# Fitting an antibody Fv to a mixed-charge face on an archaeal Ribonuclease P protein

The chemical problem here is a surface that offers a bit of everything. Basic and acidic side chains sit close together on neighbouring strands, with small oily patches between them and a glycine-containing loop at one edge. A binder has to match each charge with its opposite and still bury enough greasy surface to hold on.

The target is Ribonuclease P protein component 1 from Candidatus Micrarchaeota, and the binder is an antibody Fv. Everything below about structure or binding comes from computation; none of it has been measured at the bench.

Target sequence: MLHELIGLYAKVIDCKDGSQIGIEGRVINETKNLLYLRHDSKTRKVVKKISKFRFSHDGDSFVVDGVEINFRPYERTEKALKFYKRRKLNK

Starting Fv, heavy and light variable domains: VH: EVQLVESGAEVKKPGASVKVSCKASGYTFTDSFMHWVRQAPGQRLEWMGWIKPESGHPKYSQKFQDRVTITRDTSASTAYMELSSLRSEDTAIYYCARYYIKIISRGGGGPYTVYMYWGQGTLVTVSS VL: QSALTQPASVSGSPGQSITISCTGTSSDVFFLFDVSWFQQHPGKAPKLMLYDVSKRPSGVSSRFSGSKSGNTASLTISGLQAEDEADYYCSSDGSGNNYVFGGGTKLTVL

A model of the two together, with the target as the first chain:
Amino acid sequence: MLHELIGLYAKVIDCKDGSQIGIEGRVINETKNLLYLRHDSKTRKVVKKISKFRFSHDGDSFVVDGVEINFRPYERTEKALKFYKRRKLNK
Amino acid sequence: EVQLVESGAEVKKPGASVKVSCKASGYTFTDSFMHWVRQAPGQRLEWMGWIKPESGHPKYSQKFQDRVTITRDTSASTAYMELSSLRSEDTAIYYCARYYIKIISRGGGGPYTVYMYWGQGTLVTVSS
Amino acid sequence: QSALTQPASVSGSPGQSITISCTGTSSDVFFLFDVSWFQQHPGKAPKLMLYDVSKRPSGVSSRFSGSKSGNTASLTISGLQAEDEADYYCSSDGSGNNYVFGGGTKLTVL
């Protein structure tokens, strides 16, 4: 999923800071370095670049190293287009 | 070939401690989490905790957190689970299990698959 | 705390489809993407059959499928075979990675 992360459900499945492993929630905000995850009326901030995330939406899921999304939302859209163009259709 | 070989069966008295080892081979020991799961005779599986072998950081089940210690020795590719203050209800088979997430797509995130590998189980019997 | 309720037993004849349910309590239901299913034959370690509700590990037959609705996850086994007779456990990764297993379901193939 190379789209906007806001609205996806996320879980920290690995992190250099072991205390952040298992933090989960709906992505409600995003900055260059952080995701804001809402769960049970609480909001947690998670550092992107040290974390690995599982994102899900509509019964589908994918895993991302947080370093690969360590951009502002609009920068990620540009990077996603560049990443998509690098993929070959004939494999 | 991925293998997890656990230490042999043990018989313990109430109040003692037991330390079960799980030696891993066939993969990079620090690339995945190691879980510990037990099963008493005729009972459900119970998750005890995991360890991230790279850092040594553990996570424990609330039920066991006061009595369990999970550690590892990266140079020996071995994880350990120690349960203290044993009771008769701790009689069970203790499993280690590798939980490995493989990201399929190149260049970041995408589809993934999970592989799970189990040790053979270690019977711990606690009797007076 | 979390509890996952499964039927104690189910049965079916060879070739039939059966479904095993796994229902969580409202306070700890995290079936959005963390439900796993395990098969266990007597005297053997569990085997992961499904993860993330419906995803199959490599080497698991497509006869095993999963779904969820609300607080209930389901494992469906189609084309039932004698070797499918086993105990089946659901599990969920509760808040903060506090994993929990269901009580297990004994599947009998008649």
């Amino acid at each position: 999923m190379l789209h906007e992360l806001i609205g996806l459900y996320a879980k920290v499945i690995d992190c250099k800071d072991g205390s952040q492993i298992g933090i989960e929630g709906r992505v409600i905000n995003e900055t260059k370095n952080l995701l804001y995850l809402r769960h049970d009326s609480k909001t947690r901030k998670v550092v992107k670049k040290i974390s690995k995330f599982r994102f899900s939406h509509d019964g589908d899921s994918f895993v991302v190293d947080g370093v690969e999304i360590n951009f502002r939302p609009y920068e990620r859209t540009e990077k996603a287009l560049k990443f998509y163009k690098r993929r070959k259709l004939n494999k | 070939e991925v293998q997890l070989v656990e230490s042999g069966a043990e018989v313990k008295k109430p109040g003692a401690s037991v330390k079960v080892s799980c030696k891993a081979s066939g993969y990079t020991f620090t690339d995945s989490f190691m879980h510990w799961v037990r099963q008493a005779p005729g009972q459900r599986l119970e998750w005890m905790g995991w360890i991230k072998p790279e850092s040594g950081h553990p996570k424990y089940s609330q039920k066991f957190q006061d009595r369990v210690t999970i550690t590892r020795d990266t140079s020996a590719s071995t994880a350990y689970m120690e349960l203290s203050s044993l009771r008769s209800e701790d009689t069970a088979i203790y499993y280690c299990a590798r939980y490995y997430i493989k990201i399929i797509s190149r260049g970041g995130g995408g589809p993934y698959t999970v592989y799970m590998y189990w040790g053979q189980g270690t019977l711990v019997t606690v009797s007076s | 705390q979390s509890a996952l309720t499964q039927p104690a037993s189910v049965s079916g004849s060879p070739g039939q489809s059966i479904t095993i349910s796994c229902t969580g309590t409202s306070s700890d239901v995290f079936f959005l993407f963390d439900v796993s299913w395990f098969q266990q034959h007597p005297g053997k370690a569990p085997k992961l059959m499904l993860y993330d509700v419906s995803k199959r590990p490599s080497g698991v037959s497509s006869r095993f499928s999963g779904s969820k609705s609300g607080n209930t996850a389901s494992l469906t086994i189609s084309g039932l075979q004698a070797e499918d007779e086993a105990d089946y456990y659901c599990s969920s990764d509760g808040s903060g990675n506090n994993y929990v297993f269901g009580g297990g379901t004994k599947l009998t193939v008649l």

Residues are numbered sequentially along each chain, not by an antibody scheme. In the starting model, heavy F33 and W50 cover target I21, heavy K52 pairs with target D14, and heavy I103 and Y112 lie along the strand around target V63. On the light chain, D34 and D93 face target R54 and K11. Each mutant below is compared with the reference, meaning the best design so far.

## Heavy G108L

This mutation in CDR-H3 is expected to enhance affinity, and the mutant becomes the new reference. In the starting design, G108 only grazes target V63 and E68. L108 reaches target R76, A80 and F83, and heavy I103 also picks up target D65. The backbone hydrogen bond between heavy G110 and target V63 disappears. The likely gain is nonpolar surface where glycine had no side chain to offer.

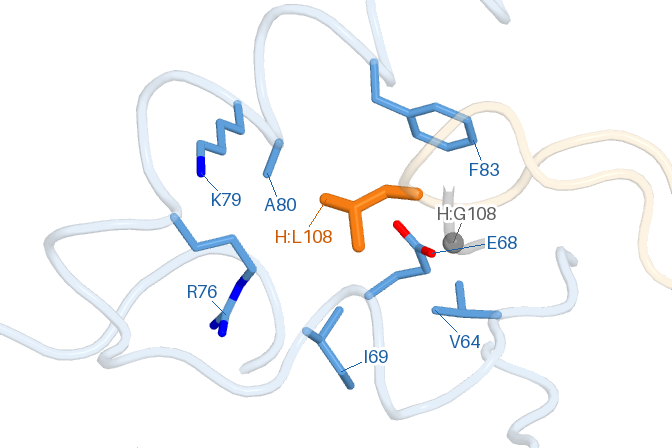
Close-up of heavy G108L, old side chain gray and new one orange, with the old binder laid onto the new pose and target residues including E68, R76, A80 and F83 in blue. The close-ups each come from a single predicted structure, whose polar contacts are dashed; the text counts only contacts that most of the models share.

## Heavy H57T + light D93Q

Predicted binding is much weaker for this double mutant, so the reference stays. Heavy H57, in CDR-H2, touches target G18 and S19 and hydrogen-bonds to the backbone of G18. Light D93, in CDR-L3, forms salt bridges with target K11 and R54. The model places neither replacement reliably. Threonine is smaller than histidine and glutamine carries no charge, so both could plausibly cost something, but the pair cannot be separated here.

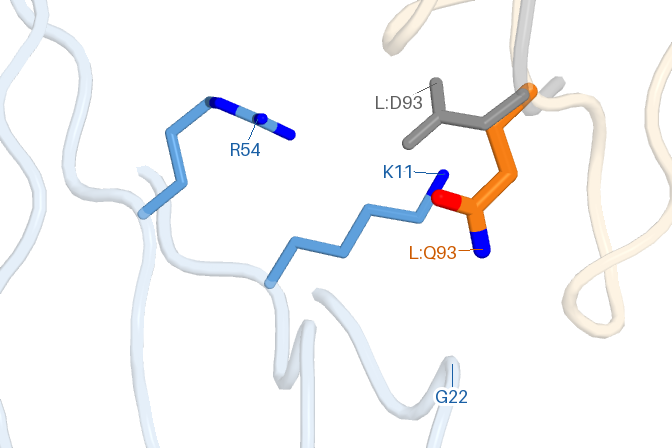
Close-up of light D93Q, with the variant laid onto the earlier design's pose and target K11, G22 and R54 shown.

## Heavy H57F + light D34W + light D93Q

Predicted binding is essentially unchanged, and this mutant is not carried forward. Heavy F57 keeps the contact with target G18 and S19 but gives up histidine's hydrogen bond. Light W34 trades D34's salt bridge with target R54 for broad contact with Y9, K11, R54 and S56. Light Q93 still hydrogen-bonds to target K11, without the charge. The binding arrangement also shifts, so gains and losses probably offset each other. Light D93Q is evidently tolerable in this company.

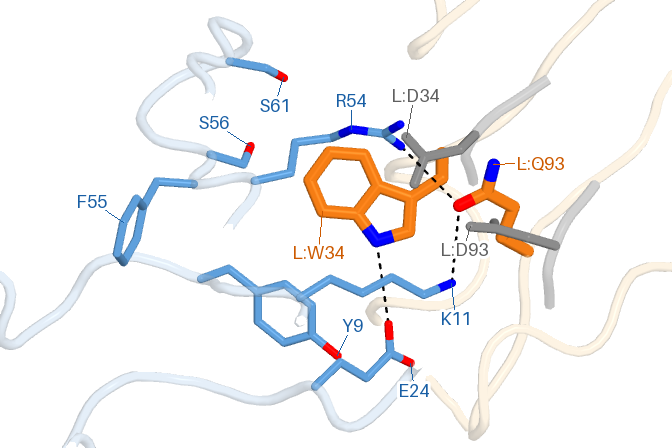
Close-up of light D34W and light D93Q, with target residues including Y9, K11, R54 and S56 shown.

## Heavy F33N

This mutant is predicted to bind far worse, and the reference stands. F33, in CDR-H1, rests against target D14 and I21, and the model finds no dependable position for N33. Asparagine is small and polar, so it is probably a poor substitute for a large ring beside an isoleucine.

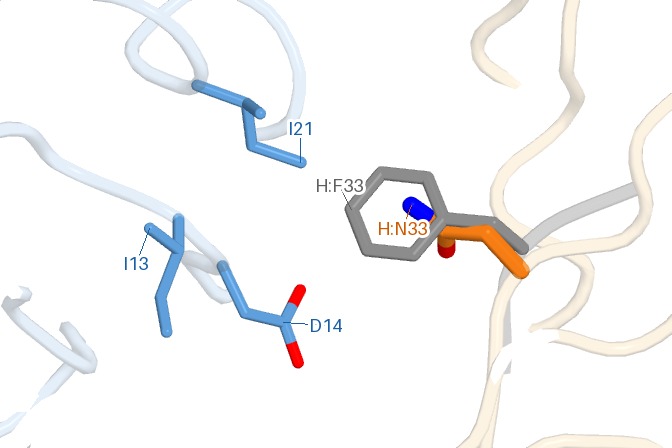
Close-up of heavy F33N, with target I13, D14 and I21 shown.

## Heavy G109R + light F33N

The modelled interface improves, and both mutations enter the reference. Heavy G109 has only marginal contact with target F62, V63 and V64; R109 forms a salt bridge with target D60 and lies against F62. Light F33, in CDR-L1, has no lasting target contact, whereas N33 hydrogen-bonds to target S56 and touches S61. Elsewhere, the backbone of heavy I101 hydrogen-bonds to target K52 and heavy Y112 bonds to target R54, while light D93 loses its salt bridge with R54. An opposite charge for D60 is a reasonable part of the explanation, but the two mutations were not tested apart.

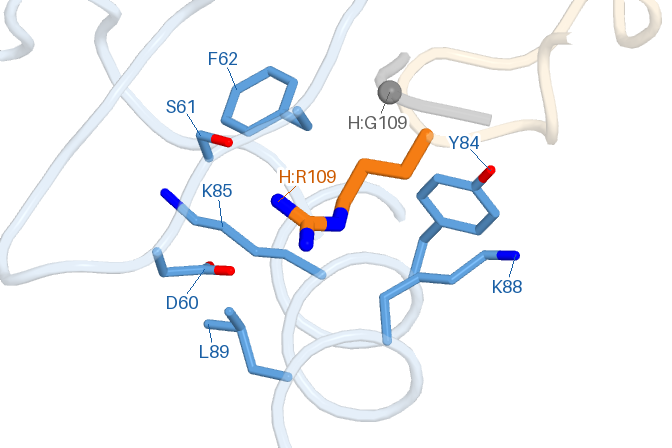
Close-up of heavy G109R, with target residues including D60, S61 and F62 shown.

## Heavy F33L

Predicted binding is unchanged, and the reference keeps its phenylalanine. L33 makes only light contact with target I13, D14 and I21. Heavy K52, E54 and S55 gain contacts with target G18, K16 and D17 respectively, while heavy Y112 loses its hydrogen bond to R54. Leucine is smaller than phenylalanine but still nonpolar, which may be why it is tolerated where asparagine is not.

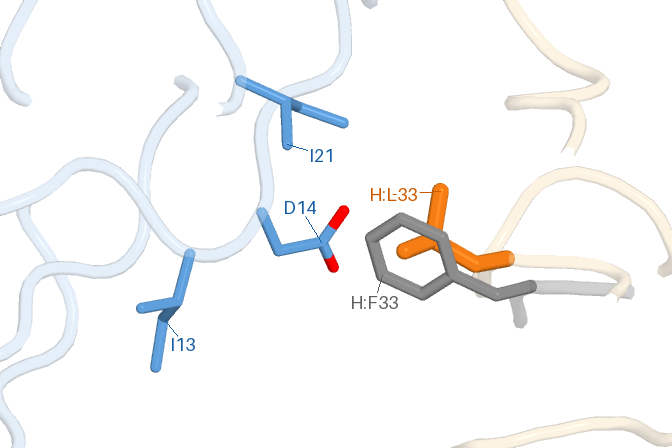
Close-up of heavy F33L, with target I13, D14 and I21 shown.

## Heavy E54R + heavy G107D + heavy Y112M

This triple mutant is expected to reduce affinity severely, and it is dropped. In the reference, heavy E54 sits near target K16, G107 lies near target V64 and E68, and Y112 hydrogen-bonds to target R54 while touching V63. None of the three new side chains gets a trustworthy position. Arginine near K16 and aspartate near E68 both set like charges close together, a plausible cause, though no single mutation can be blamed.

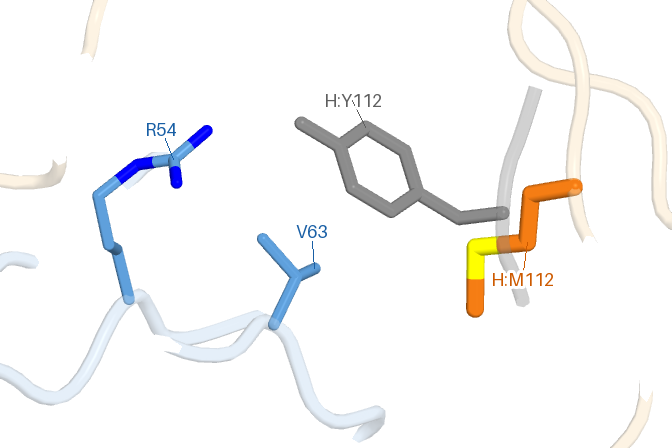
Close-up of heavy Y112M, with the variant laid onto the earlier design's pose and target R54 and V63 shown.

## Heavy F33R

Predicted binding is reduced, and the reference is kept. R33 still touches target I21 and hydrogen-bonds to the backbone of I13, but the contact with D14 goes. Also missing are the hydrogen bonds from heavy I101 to target K52, heavy Y112 to target R54 and light G96 to target E24. A positive charge near D14 looks sensible on paper, but heavy K52 already supplies one, so the exchange probably sacrifices nonpolar contact for little return.

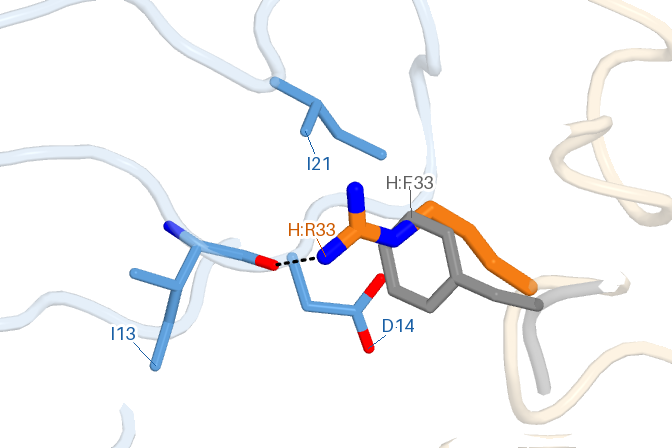
Close-up of heavy F33R, with target I13, D14 and I21 shown.

## Heavy K52N

The modelled interface deteriorates sharply, so this mutant goes no further. Heavy K52, in CDR-H2, forms a salt bridge with target D14 and also covers I21. The model cannot settle N52. Asparagine is shorter and uncharged, which most likely leaves D14 without its partner.

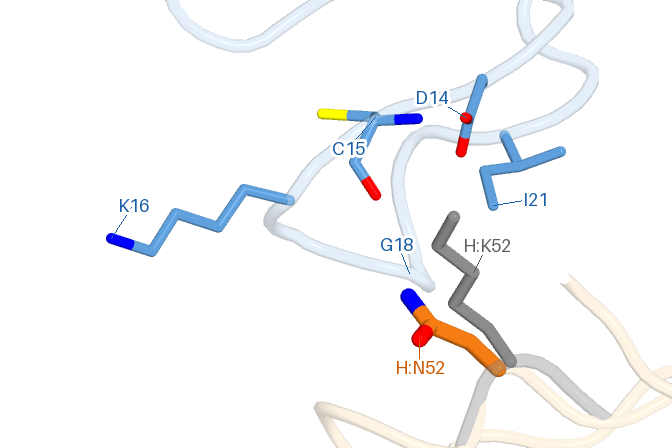
Close-up of heavy K52N, with the variant laid onto the earlier design's pose and target residues including D14, G18 and I21 shown.

## Heavy F33K + light D28L

Predicted binding is far weaker, and the reference does not change. Heavy F33 again gives up its place against target D14 and I21, while light D28 had no stable target contact to lose. Neither new residue is positioned with confidence. Lysine's charge is likely unwelcome beside I21, in line with the arginine mutant, but the contribution of D28L remains unknown.

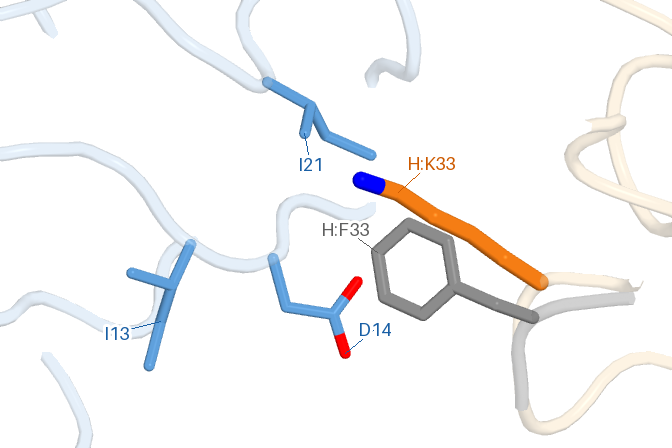
Close-up of heavy F33K, with the variant laid onto the earlier design's pose and target I13, D14 and I21 shown.

## Light G96K

This mutant is predicted to bind much worse and is set aside. The backbone of G96, in CDR-L3, hydrogen-bonds to target E24; K96 makes no lasting target contact, despite carrying the opposite charge. Hydrogen bonds from light S95 to E24, heavy I101 to target K52 and heavy Y112 to target R54 vanish too. New contacts from heavy R106 to target E68 and light N97 to target K11 do not compensate. A long side chain may simply be too bulky here.

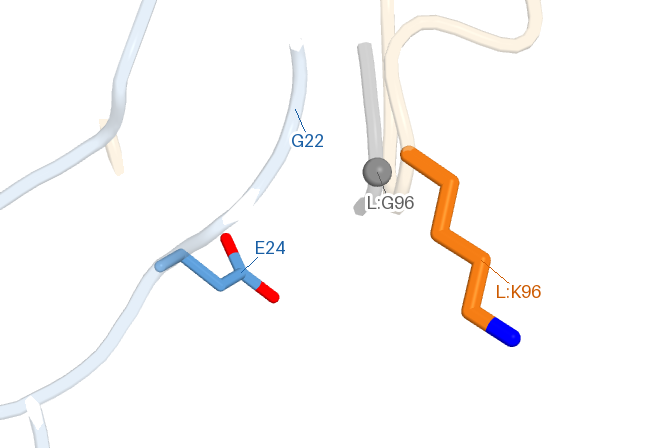
Close-up of light G96K, with target G22 and E24 shown.

## Heavy E54W

Predicted binding falls steeply, and E54 stays in the reference. Its contact with target K16 is slight, and W54 has no reliable modelled position. Tryptophan removes a negative charge near a lysine and adds a lot of bulk; either could contribute.

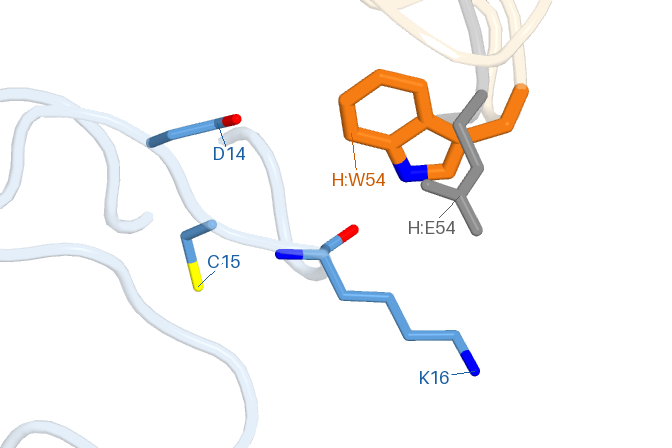
Close-up of heavy E54W, with the variant laid onto the earlier design's pose and target D14, C15 and K16 shown.

## Heavy I103L

This mutation is expected to reduce affinity, so I103 remains. Isoleucine touches target K52, V63 and D65; leucine keeps K52 and D65 but loses V63. The backbone hydrogen bond from heavy I101 to target K52 is lost as well. The two side chains are nearly alike in size and polarity, so the contacts explain the result only in part.

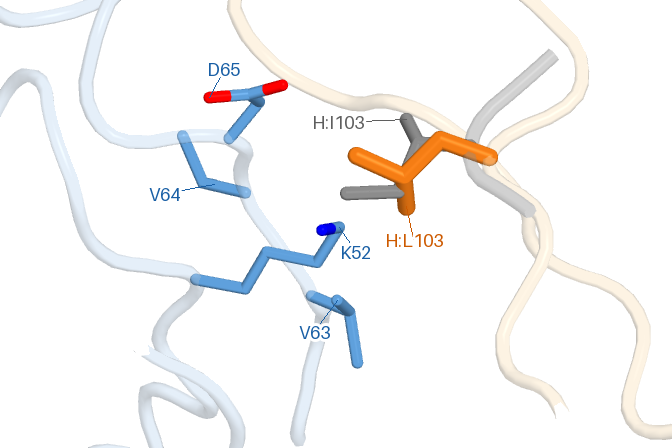
Close-up of heavy I103L, with target K52, V63, V64 and D65 shown.

## Light G96D

Predicted binding is weaker, and the glycine stays. D96 has no stable target contact and the backbone hydrogen bond to E24 is gone. The binding arrangement changes: heavy R106 gains a salt bridge with target E68, while heavy K52 leaves target I21. Aspartate puts a like charge near E24, yet lysine fails here too, so added side-chain bulk is the likelier shared problem.

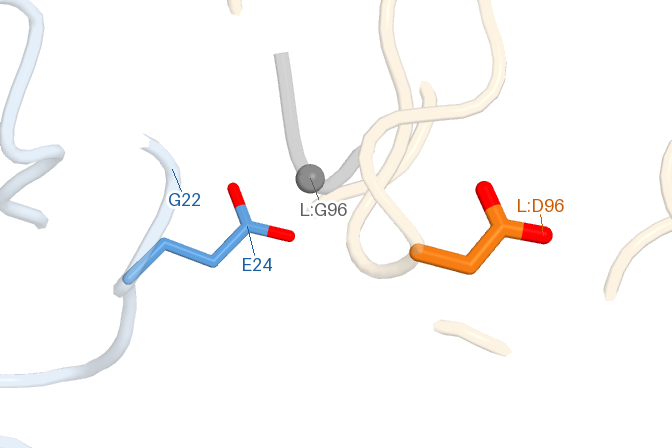
Close-up of light G96D, with target G22 and E24 shown.

## Heavy S55D + heavy H57Y + heavy I103V

Predicted binding is improved, and all three mutations join the reference. S55 barely meets target K16 and G18; D55 hydrogen-bonds to the backbone of G18, though it sits near the like-charged D17. Y57 keeps H57's contact with target G18 and S19. V103 holds on to target K52 and D65 but not V63. Light D93 regains its salt bridge with target R54, while light D52 loses one and light G96 loses its bond to E24. The new hydrogen bond at G18 may help, but the credit cannot be divided among the three.

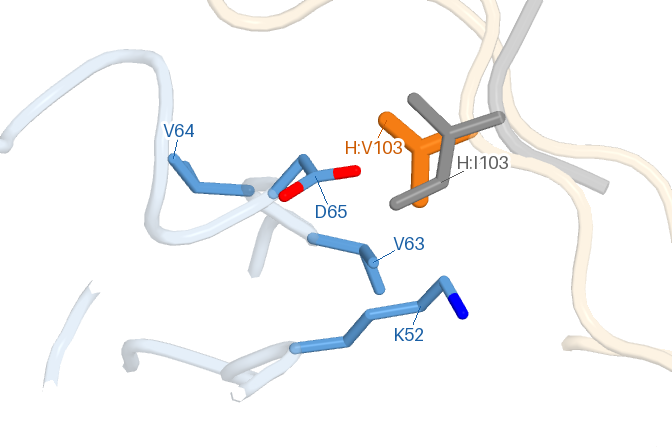
Close-up of heavy I103V, with target K52, V63, V64 and D65 shown.

## Heavy I101V + heavy R109T + heavy Y112F

This mutant is predicted to bind far worse, and the reference holds. I101 touches target I13 and K52 and hydrogen-bonds to K52 through its backbone; V101 merely brushes V63. T109 still reaches target F62 and F112 still reaches V63. Heavy V103 loses target K52 and D65. The smaller valine is a plausible weak point, but the three mutations arrived together.

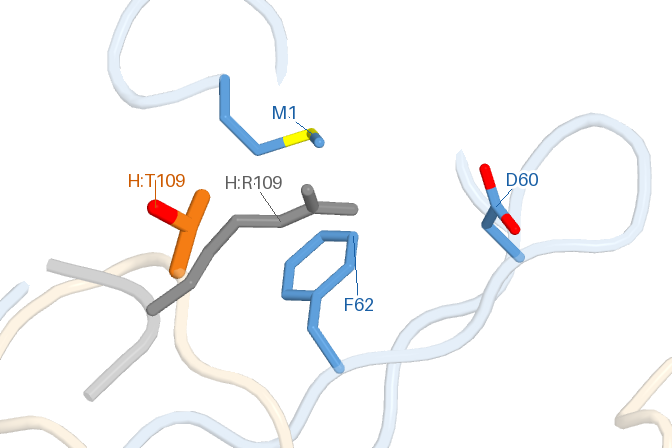
Close-up of heavy R109T, with target M1, D60 and F62 shown.

## Light F31I

The modelled interface deteriorates, and F31 is retained. In CDR-L1, F31 lies against target Y9 and S56. I31 keeps Y9 and gains a backbone hydrogen bond to S56, but heavy I101 loses its bond to target K52 and heavy V103 its contact with D65. Isoleucine has no aromatic ring to set beside Y9, which probably matters.

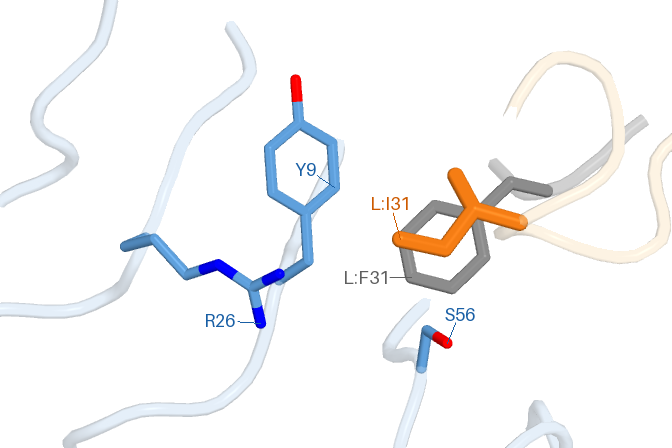
Close-up of light F31I, with target Y9, R26 and S56 shown.

## The best design

The best design overall is the reference that arose with heavy S55D + H57Y + I103V, which also carries heavy G108L, heavy G109R and light F33N. Its predicted binding is far stronger than the starting Fv's.

Final Fv, heavy and light variable domains: VH: EVQLVESGAEVKKPGASVKVSCKASGYTFTDSFMHWVRQAPGQRLEWMGWIKPEDGYPKYSQKFQDRVTITRDTSASTAYMELSSLRSEDTAIYYCARYYIKVISRGLRGPYTVYMYWGQGTLVTVSS VL: QSALTQPASVSGSPGQSITISCTGTSSDVFFLNDVSWFQQHPGKAPKLMLYDVSKRPSGVSSRFSGSKSGNTASLTISGLQAEDEADYYCSSDGSGNNYVFGGGTKLTVL

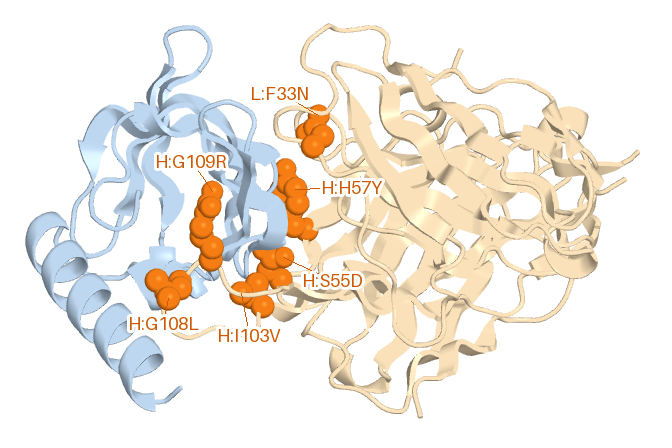
The whole final complex, target pale blue and binder pale orange, with side chains that differ from the start as orange spheres.

## What this target wants from a binder

The predictions favor a heavy chain that treats the D14–S19 stretch and I21 as one site with several distinct needs. Position 33 wants a nonpolar side chain against I21: phenylalanine and leucine come out level, asparagine and arginine lose, and lysine loses in a pair. Position 52 wants a positive charge for D14. Position 54 favors glutamate near K16, since tryptophan alone is costly and arginine fails in a combination. At position 57, histidine, phenylalanine and tyrosine all cover G18 and S19, while threonine appears only in a failed pair. Aspartate at 55 is promising, but it was tested only in company.

In CDR-H3, leucine at 108 is the one gain isolated as a single mutation, which supports adding nonpolar surface there. Arginine at 109 suits D60 and F62, with its share of the credit unresolved. Position 103 accepts isoleucine, or valine within an improved combination, but leucine alone is worse. Isoleucine at 101 and tyrosine at 112 are best kept for now, because their replacements were tried only in failed combinations.

On the light chain, the predictions favor phenylalanine at 31 beside Y9 and glycine at 96. Acids at 34 and 93 suit R54 and K11, yet one mutant lacking both holds level, so they look useful rather than essential. Above all, the predictions advise against removing a matched charge at heavy 52, putting polar or charged groups over I21, and adding a side chain at light 96.